# Editing a nanobody against a DUF433 protein

The target is a DUF433 domain-containing protein from Chloroflexota.

Target sequence: MSAPAIAGYRYITSVPEISGGRPIIRGTRTPVKTIVGYYKMGLSVEEILEGLPHLTPAQVYEALSYYHDHQAEIERDIEESRVERLIERYGLEVTADGRIVAQEDRES

Starting nanobody, numbered sequentially along the chain: QLQLVESGGGLVQAGGSLRLSCTASGFTFYMGWFRQGPGKEREFVASIDGYGFDTNYADSVKGRFTISRDNAKNTLYLQMNSLKSEDTAVYYCAASKRYPDRPMTDESDFAYWGKGTRVTVSS

The two are predicted to dock like this:
């Protein structure tokens, strides 16, 4: 039996080893933030299902329902992922006290 | 039918940089770059999912190449820095309309391909 769903949901769970414990579709590795990302880009549920054929309509709709009840959490998950990509794209560095700086002086 | 058109290839000195672009005729759930050097088989370079959360790189390019995409323009990018002679290849844009529940780094994962853009790194 897979990890138990979050209370009030059939298809949403959290597993520490997957997506850093962020909400995922139960029985998959697909984070809720991924489904929400496509939704916010303007894709229909039908278009999302065509691209993520391992999911069912019920799973996608419940991920969107979860998002609307937990917007601050999922928006934070999306923003963290965007920051990770910016760090990678520009060669940025995170200092010991959590600040983000350019790697231009990495040789020093 | 999804169409992919690469651009940005050319001649560059070793240690230099190039940015490749690939314009898609529509949205795709996964895109990637592959390359084929002289006398070699085509090999994986980098891939990225539709929203830009999931990126993957071949070991030979990590830290030097950065994949990104601009969904408003349906355009995929490859920023190539610190270029070496062994980076000389025809670079291919690839796409899939699917996002499987696994990383997409294999040639067989991608159904749609561009015609390629040539990159030559001179010493």
């Amino acid at each position: 039996m897979s990890a138990p769903a979050i209370a009030g949901y059939r298809y949403i769970t959290s597993v520490p080893e997957i997506s850093g414990g962020r909400p995922i579709i139960r029985g998959t590795r697909t984070p809720v933030k991924t489904i929400v990302g496509y939704y916010k880009m303007g894709l229909s549920v039908e278009e999302i299902l065509e691209g993520l054929p391992h999911l069912t309509p019920a799973q996608v709709y419940e991920a969107l329902s979860y998002y609307h009840d937990h917007q601050a959490e999922i928006e934070r998950d999306i923003e963290e992922s965007r920051v990770e990509r910016l760090i990678e794209r520009y060669g940025l560095e995170v200092t010991a006290d959590g600040r983000i700086v350019a790697q231009e002086d990495r040789e020093s | 039918q999804l169409q992919l058109v690469e651009s940005g290839g050319g001649l560059v000195q070793a240690g230099g940089s190039l940015r490749l672009s690939c314009t898609a005729s529509g949205f795709t759930f996964y895109m990637g770059w592959f390359r084929q050097g002289p006398g070699k088989e085509r090999e994986f370079v980098a891939s990225i999912d539709g929203y830009g959360f999931d990126t993957n790189y071949a070991d030979s390019v990590k830290g030097r190449f950065t994949i990104s995409r601009d969904n408003a323009k349906n355009t995929l990018y490859l920023q190539m820095n610190s270029l070496k002679s062994e980076d000389t290849a025809v670079y291919y844009c690839a796409a899939s309309k699917r996002y499987p529940d696994r990383p997409m780094t294999d040639e067989s994962d991608f159904a749609y391909w561009g015609k390629g853009t040539r990159v030559t790194v001179s010493s």

Every structure and binding outcome here is a computed prediction, and none comes from an experiment.

## Step 1: F29N

What happens when the binder's aromatic Phe29 becomes a small, polar asparagine?

Result: F29N scores far below the starting design. Phe29 sits in a largely hydrophobic patch formed by the target's Tyr38, Leu43, Ile48, Gly51 and Leu52. With asparagine, the binder cannot be placed on the target with confidence. An amide is probably a poor substitute for a ring here, since it covers less surface and gives up water with few polar partners in return. Phe29 stays.

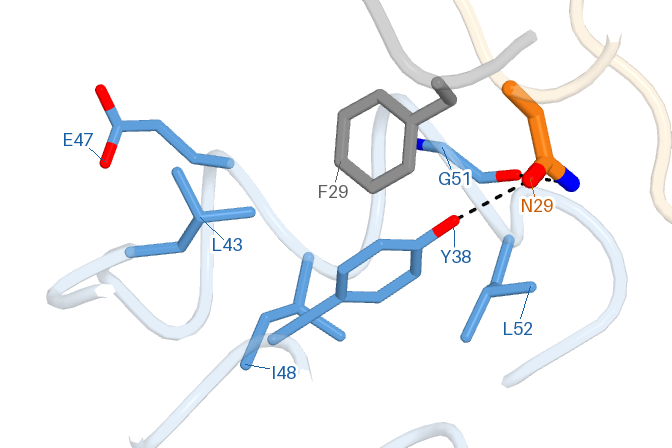
F29N beside target Tyr38, Leu43, Ile48 and Leu52, with the old side chain in gray, the new one in orange and target residues in blue. Here and below, any dashes link polar atoms that lie close in one sampled model; the discussion ignores those that don't recur across predictions.

## Step 2: D101P

How does the binder respond to a rigid proline in place of Asp101?

Result: With D101P, it scores below the start. Asp101 lies against Thr28, Arg29 and His54 in the target's loops, and hydrogen bonds to Thr30 and the backbone of Arg29. The variant has no reliable modelled pose. Proline's side chain cannot form hydrogen bonds and its ring restricts the backbone, either of which could explain the drop. Asp101 is kept.

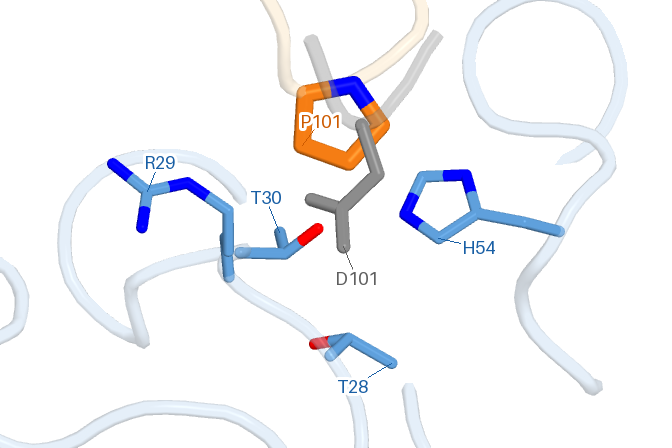
D101P with target Thr28, Arg29, Thr30 and His54.

## Step 3: F29V

Suppose binder position 29 stays hydrophobic but shrinks to valine. What follows?

Result: F29V scores far below the start and is dropped. Where phenylalanine spans the target patch from Tyr38 to Leu52, valine leaves the binding arrangement uncertain. Taken with asparagine, this suggests that the patch needs the reach or flat face of the ring, and that being nonpolar is not enough.

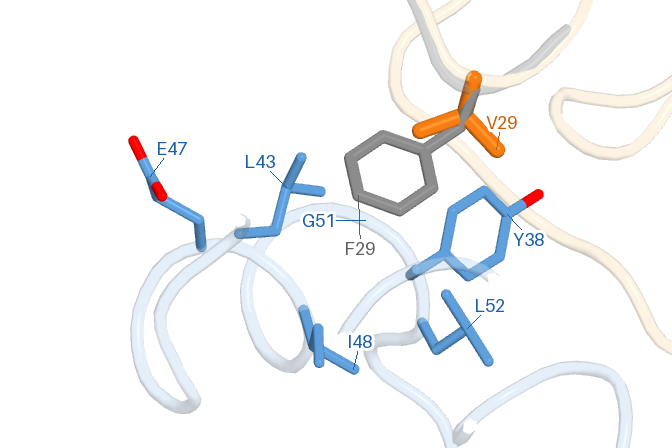
F29V laid onto the earlier design's pose, among target Tyr38, Leu43, Ile48 and Leu52.

## Step 4: R98V

What comes of trading the binder's long, charged Arg98 for valine?

Result: R98V scores above the start and becomes the best design so far. Both side chains rest against Pro53 in a target loop, so the contacts alone do not explain the gain. One possibility is that a compact, neutral residue meets the proline ring without the cost of confining a flexible, charged one. Val98 is carried forward.

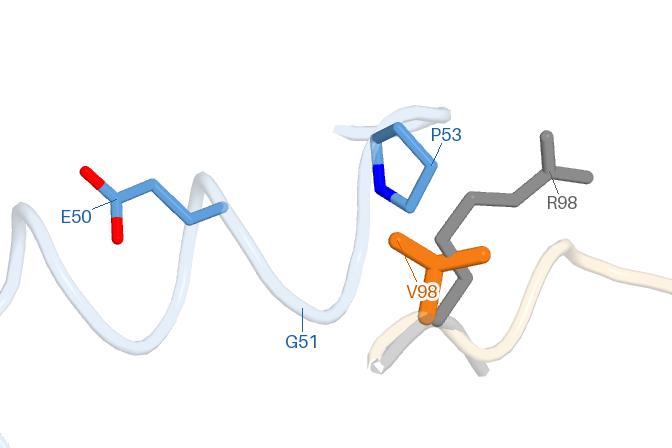
R98V near target Glu50, Gly51 and Pro53.

## Step 5: G50F

The binder's Gly50 has no side chain. What does adding a phenyl ring do?

Result: G50F scores below the best design so far. Glycine makes a backbone hydrogen bond to target Tyr38, whereas phenylalanine leans on target Tyr38 and Met41. Elsewhere, binder Phe53 leaves target Ile78, binder Asn71 leaves target Met41, and binder Tyr57 loses its hydrogen bond to target Glu88. The added bulk seems to shift the binder, costing more than the ring gains. Gly50 remains.

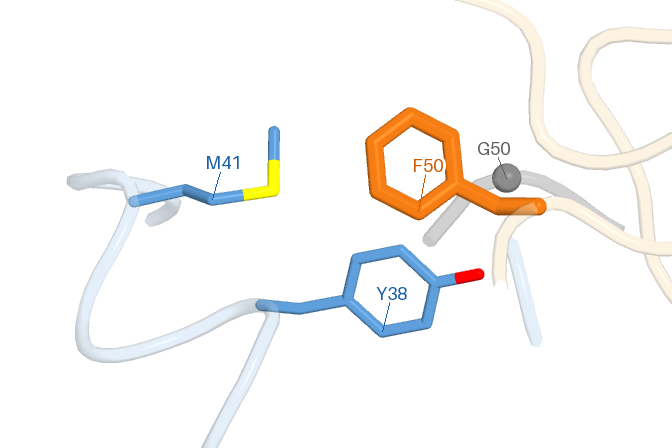
G50F alongside target Tyr38 and Met41.

## Step 6: V98H

Where does a histidine at binder position 98 leave the design?

Result: V98H scores about level with the best design so far. Histidine touches target Pro53 just as valine does. Relative to the valine design, binder Phe29 gains contact with target Leu52 and binder Tyr99 with target Thr34, but with no clear benefit. The position appears to tolerate a polar ring, and Val98 stays.

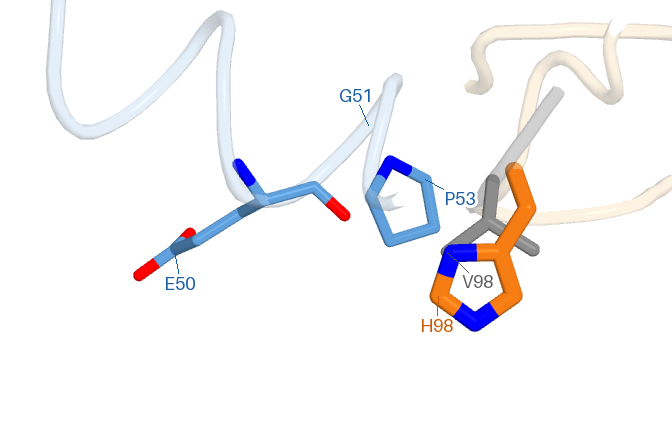
V98H with target Glu50, Gly51 and Pro53.

## Step 7: V98P

And if the binder's Val98 becomes proline, which is similar in size?

Result: The V98P variant scores below the best design so far. The contact with target Pro53 persists, so it offers no explanation. The cause may lie in the binder's own loop, where proline removes a backbone NH and limits the shapes available. The edit is discarded.

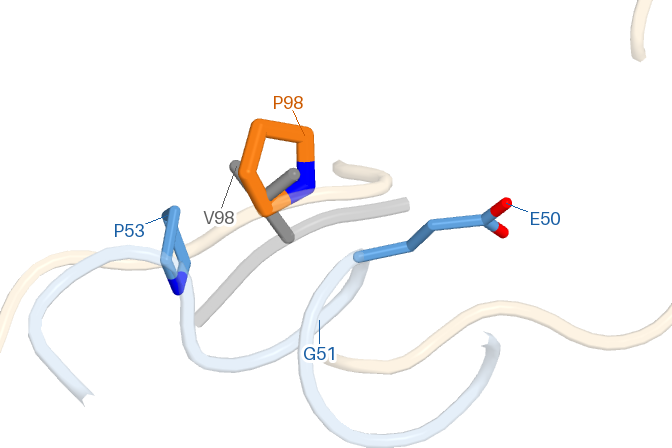
V98P beside target Glu50, Gly51 and Pro53.

## Step 8: V98T

Threonine has valine's shape, with a hydroxyl replacing a methyl. How does it compare at binder position 98?

Result: V98T roughly ties with the best design so far, which keeps valine. Threonine also lies against target Pro53. Since valine, histidine and threonine fare alike, the earlier gain probably owes more to removing arginine than to any special fit of valine.

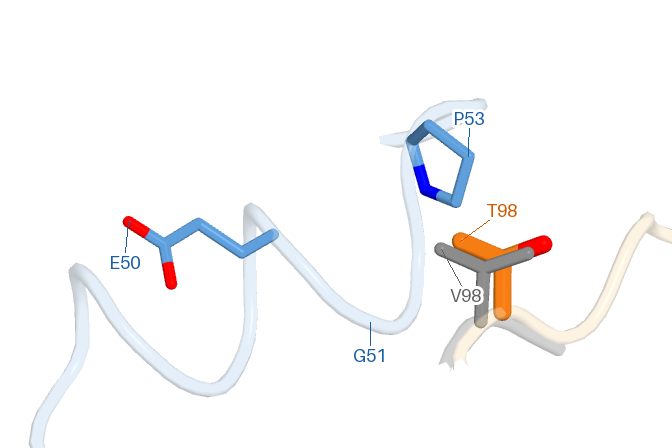
V98T next to target Glu50, Gly51 and Pro53.

## Step 9: G50Q

What does a flexible, polar glutamine do in place of the binder's Gly50?

Result: G50Q scores far below the best design so far. Glycine brings its backbone within hydrogen-bonding distance of target Tyr38, while the glutamine variant yields no trustworthy pose. An aromatic and a polar side chain both lose ground here, which points to a shortage of room against the target helix. Glycine is retained.

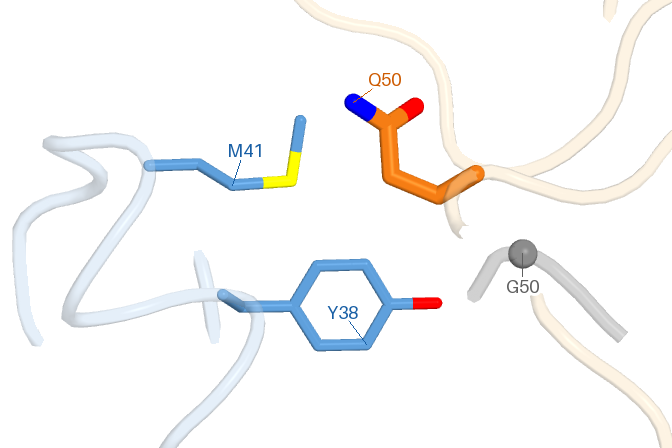
G50Q with target Tyr38 and Met41.

## Step 10: F53Q

How does the same glutamine fare as a replacement for the binder's Phe53?

Result: F53Q scores about the same as the best design so far. Phenylalanine contacts the target's Lys33, Thr34, Ile78 and Ser81, and its backbone hydrogen bonds to Arg85. Glutamine still touches target Ser81 and forms hydrogen bonds to it and to Lys33. This surface mixes polar and nonpolar groups, so the new bonds plausibly make up for the lost contacts. With no clear gain, Phe53 stays.

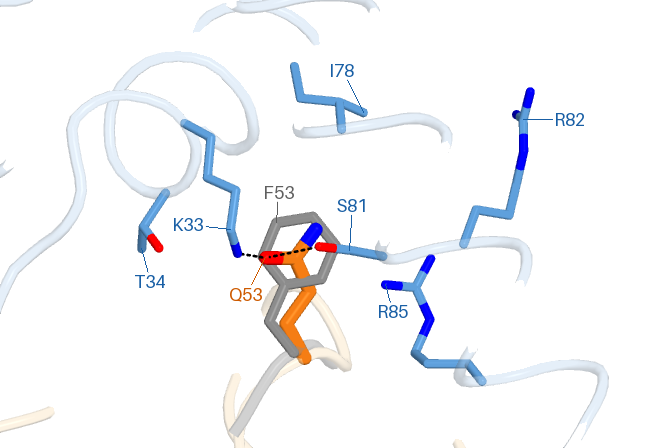
F53Q among target Lys33, Thr34, Ile78, Ser81 and Arg85.

## Step 11: F53K

What if binder position 53 takes a lysine?

Result: The design with F53K scores far below the best design so far and is set aside. Phenylalanine's seat against target Lys33, Thr34, Ile78 and Ser81 gives way to a complex too uncertain to interpret. Because neutral glutamine is tolerated, losing the ring is unlikely to be the whole cause. Repulsion from the target's positively charged Lys33 and Arg85 is a reasonable inference.

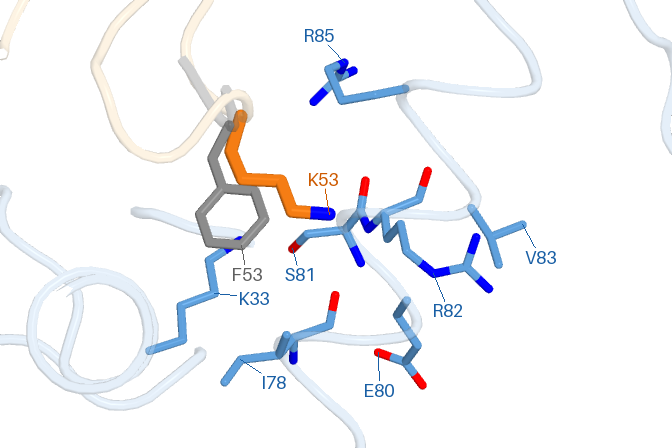
F53K laid onto the earlier design's pose, near target Lys33, Ile78, Ser81, Arg82 and Arg85.

## Step 12: G52A

What is the effect of adding a methyl group to the binder's Gly52?

Result: G52A scores below the best design so far. Glycine only grazes target Arg85, and alanine presses against it. Binder Tyr51 gains a backbone hydrogen bond to that arginine, and binder Phe29 gains contact with target Leu52. However, binder Phe53 parts from target Ile78, and the hydrogen bond from binder Tyr57 to target Glu88 disappears. The same losses accompany G50F, suggesting that bulk at either glycine disturbs how the loop sits. Gly52 is kept.

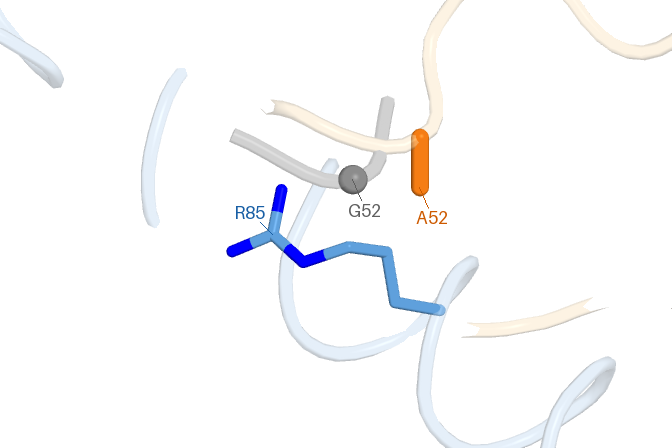
G52A beside target Arg85.

## Step 13: Y51R

How does the design respond when the binder's Tyr51 becomes arginine?

Result: Y51R scores far below the best design so far. Tyrosine lies across the target's helical Gly37, Tyr38 and Met41, reaches Ile78, and makes a backbone hydrogen bond to Tyr38. No dependable placement emerges with arginine. This mostly nonpolar surface probably offers little to compensate for burying a charge, and the edit is dropped.

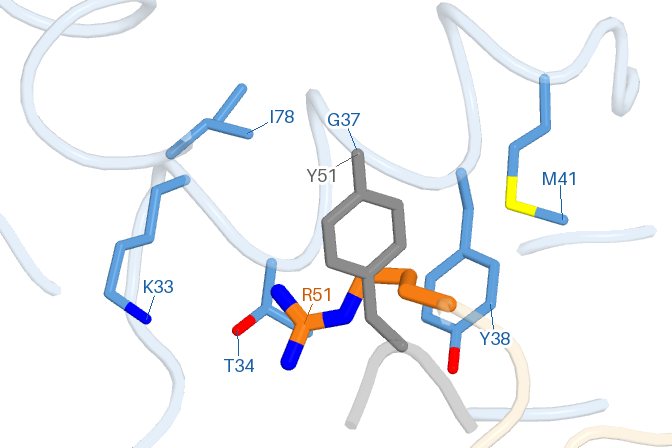
Y51R with target Lys33, Gly37, Tyr38, Met41 and Ile78.

## Step 14: G52W

What does tryptophan, with its broad aromatic surface, do at the binder's Gly52?

Result: With G52W, the design scores far below the best design so far. Glycine sits at the edge of target Arg85, but the tryptophan variant's position is too doubtful to assign contacts. Alanine costs something and tryptophan much more, as would be expected if space is tight or the loop depends on glycine's flexibility. Gly52 stays.

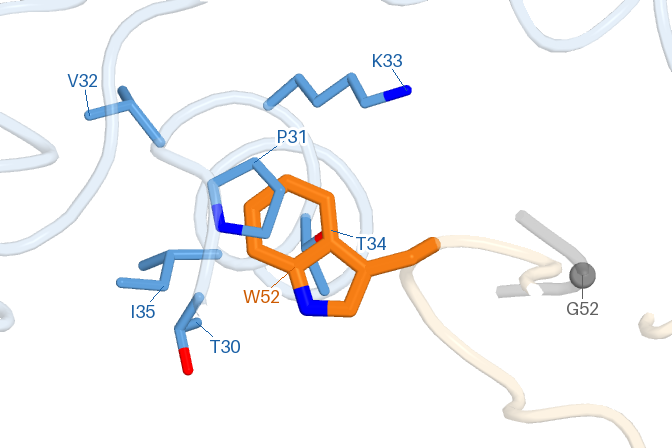
G52W laid onto the earlier design's pose, with target residues Thr30 through Ile35.

## Step 15: Y51L

Now let the binder's Tyr51 become leucine. Where does that variant land?

Result: Y51L scores far above the best design so far and takes its place. Leucine keeps the contacts with target Gly37, Tyr38 and Met41 and adds Thr34. It gives up target Ile78 and the backbone hydrogen bond to Tyr38, while binder Tyr99 loses contact with target Leu52. A compact, nonpolar side chain seems to fit this helix face better than either the longer tyrosine or the charged arginine, perhaps by settling into the hollow over target Gly37. Leu51 is carried forward with Val98.

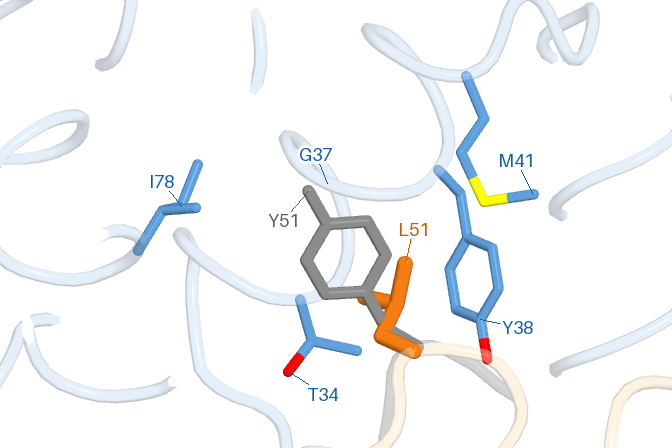
Y51L among target Thr34, Gly37, Tyr38, Met41 and Ile78.

## Step 16: Y99Q

What happens when glutamine replaces the binder's Tyr99?

Result: Y99Q scores above the best design so far and joins the retained edits. Both residues make a backbone-to-backbone hydrogen bond with target Gly51. Glutamine also hydrogen bonds to target Tyr38 and touches Leu52, while binder Val98 loses a contact with target Gly51. The gain could come from the new contacts or from removing a bulky ring, and this comparison alone cannot separate them.

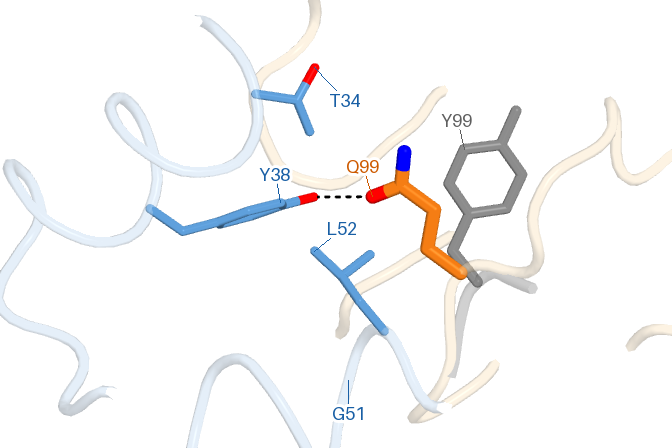
Y99Q near target Thr34, Tyr38, Gly51 and Leu52.

## Step 17: Q99A

How does the design fare with the binder's Gln99 shortened to alanine?

Result: Q99A scores about even with the best design so far. Alanine keeps the backbone hydrogen bond with target Gly51 but loses the bond to target Tyr38 and the contact with Leu52. Those interactions therefore appear to add little overall, and removing tyrosine is the likelier source of the previous gain. Gln99 stays.

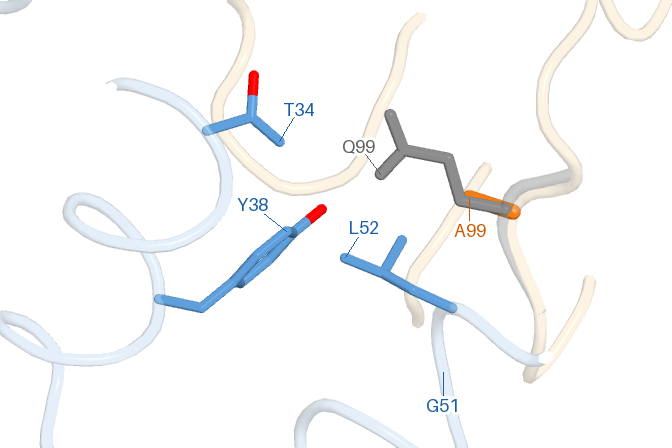
Q99A with target Thr34, Tyr38, Gly51 and Leu52.

## The design with Y51L, R98V and Y99Q

The best design overall carries Y51L, R98V and Y99Q. It scores far above the start, and its interface is predicted with confidence.

Final sequence: QLQLVESGGGLVQAGGSLRLSCTASGFTFYMGWFRQGPGKEREFVASIDGLGFDTNYADSVKGRFTISRDNAKNTLYLQMNSLKSEDTAVYYCAASKVQPDRPMTDESDFAYWGKGTRVTVSS

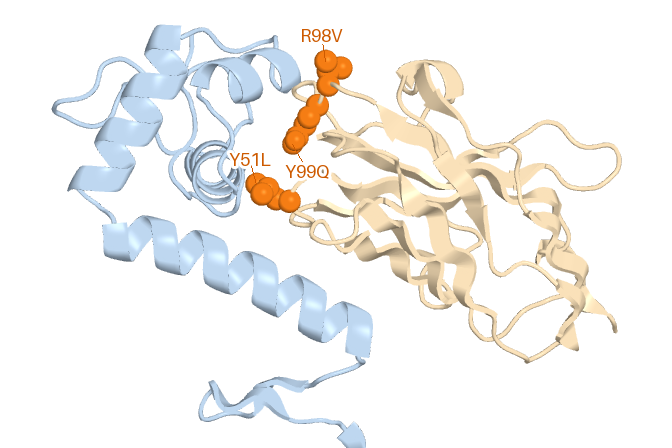
The whole final complex, with the target in pale blue, the binder in pale orange and the side chains from Y51L, R98V and Y99Q as orange spheres.

## What does this target want from a binder?

The predictions favor well-fitted nonpolar side chains around the target's Tyr38 and Met41. At binder position 29 that means phenylalanine, with the smaller valine and asparagine to be avoided. At binder position 51 it means leucine, which scores far above tyrosine, while arginine scores far below. The flanking binder residues Gly50 and Gly52 are best left as glycine, since every side chain tried there lowers predicted binding.

Toward the target's loops, the predictions favor the binder's hydrogen-bonding Asp101 over proline. Binder position 98 accepts valine, threonine or histidine against target Pro53, and does less well with arginine or proline. Binder position 99 seems to work mainly through its backbone bond to target Gly51, with glutamine or alanine preferable to tyrosine.

Binder position 53 can use either phenylalanine's ring or glutamine's hydrogen bonds, but lysine is strongly disfavored, probably because of the target's nearby Lys33 and Arg85. The binder's Phe27, Tyr57, Thr66 and Asn71 complete the modelled interface, though no edit tests what they need.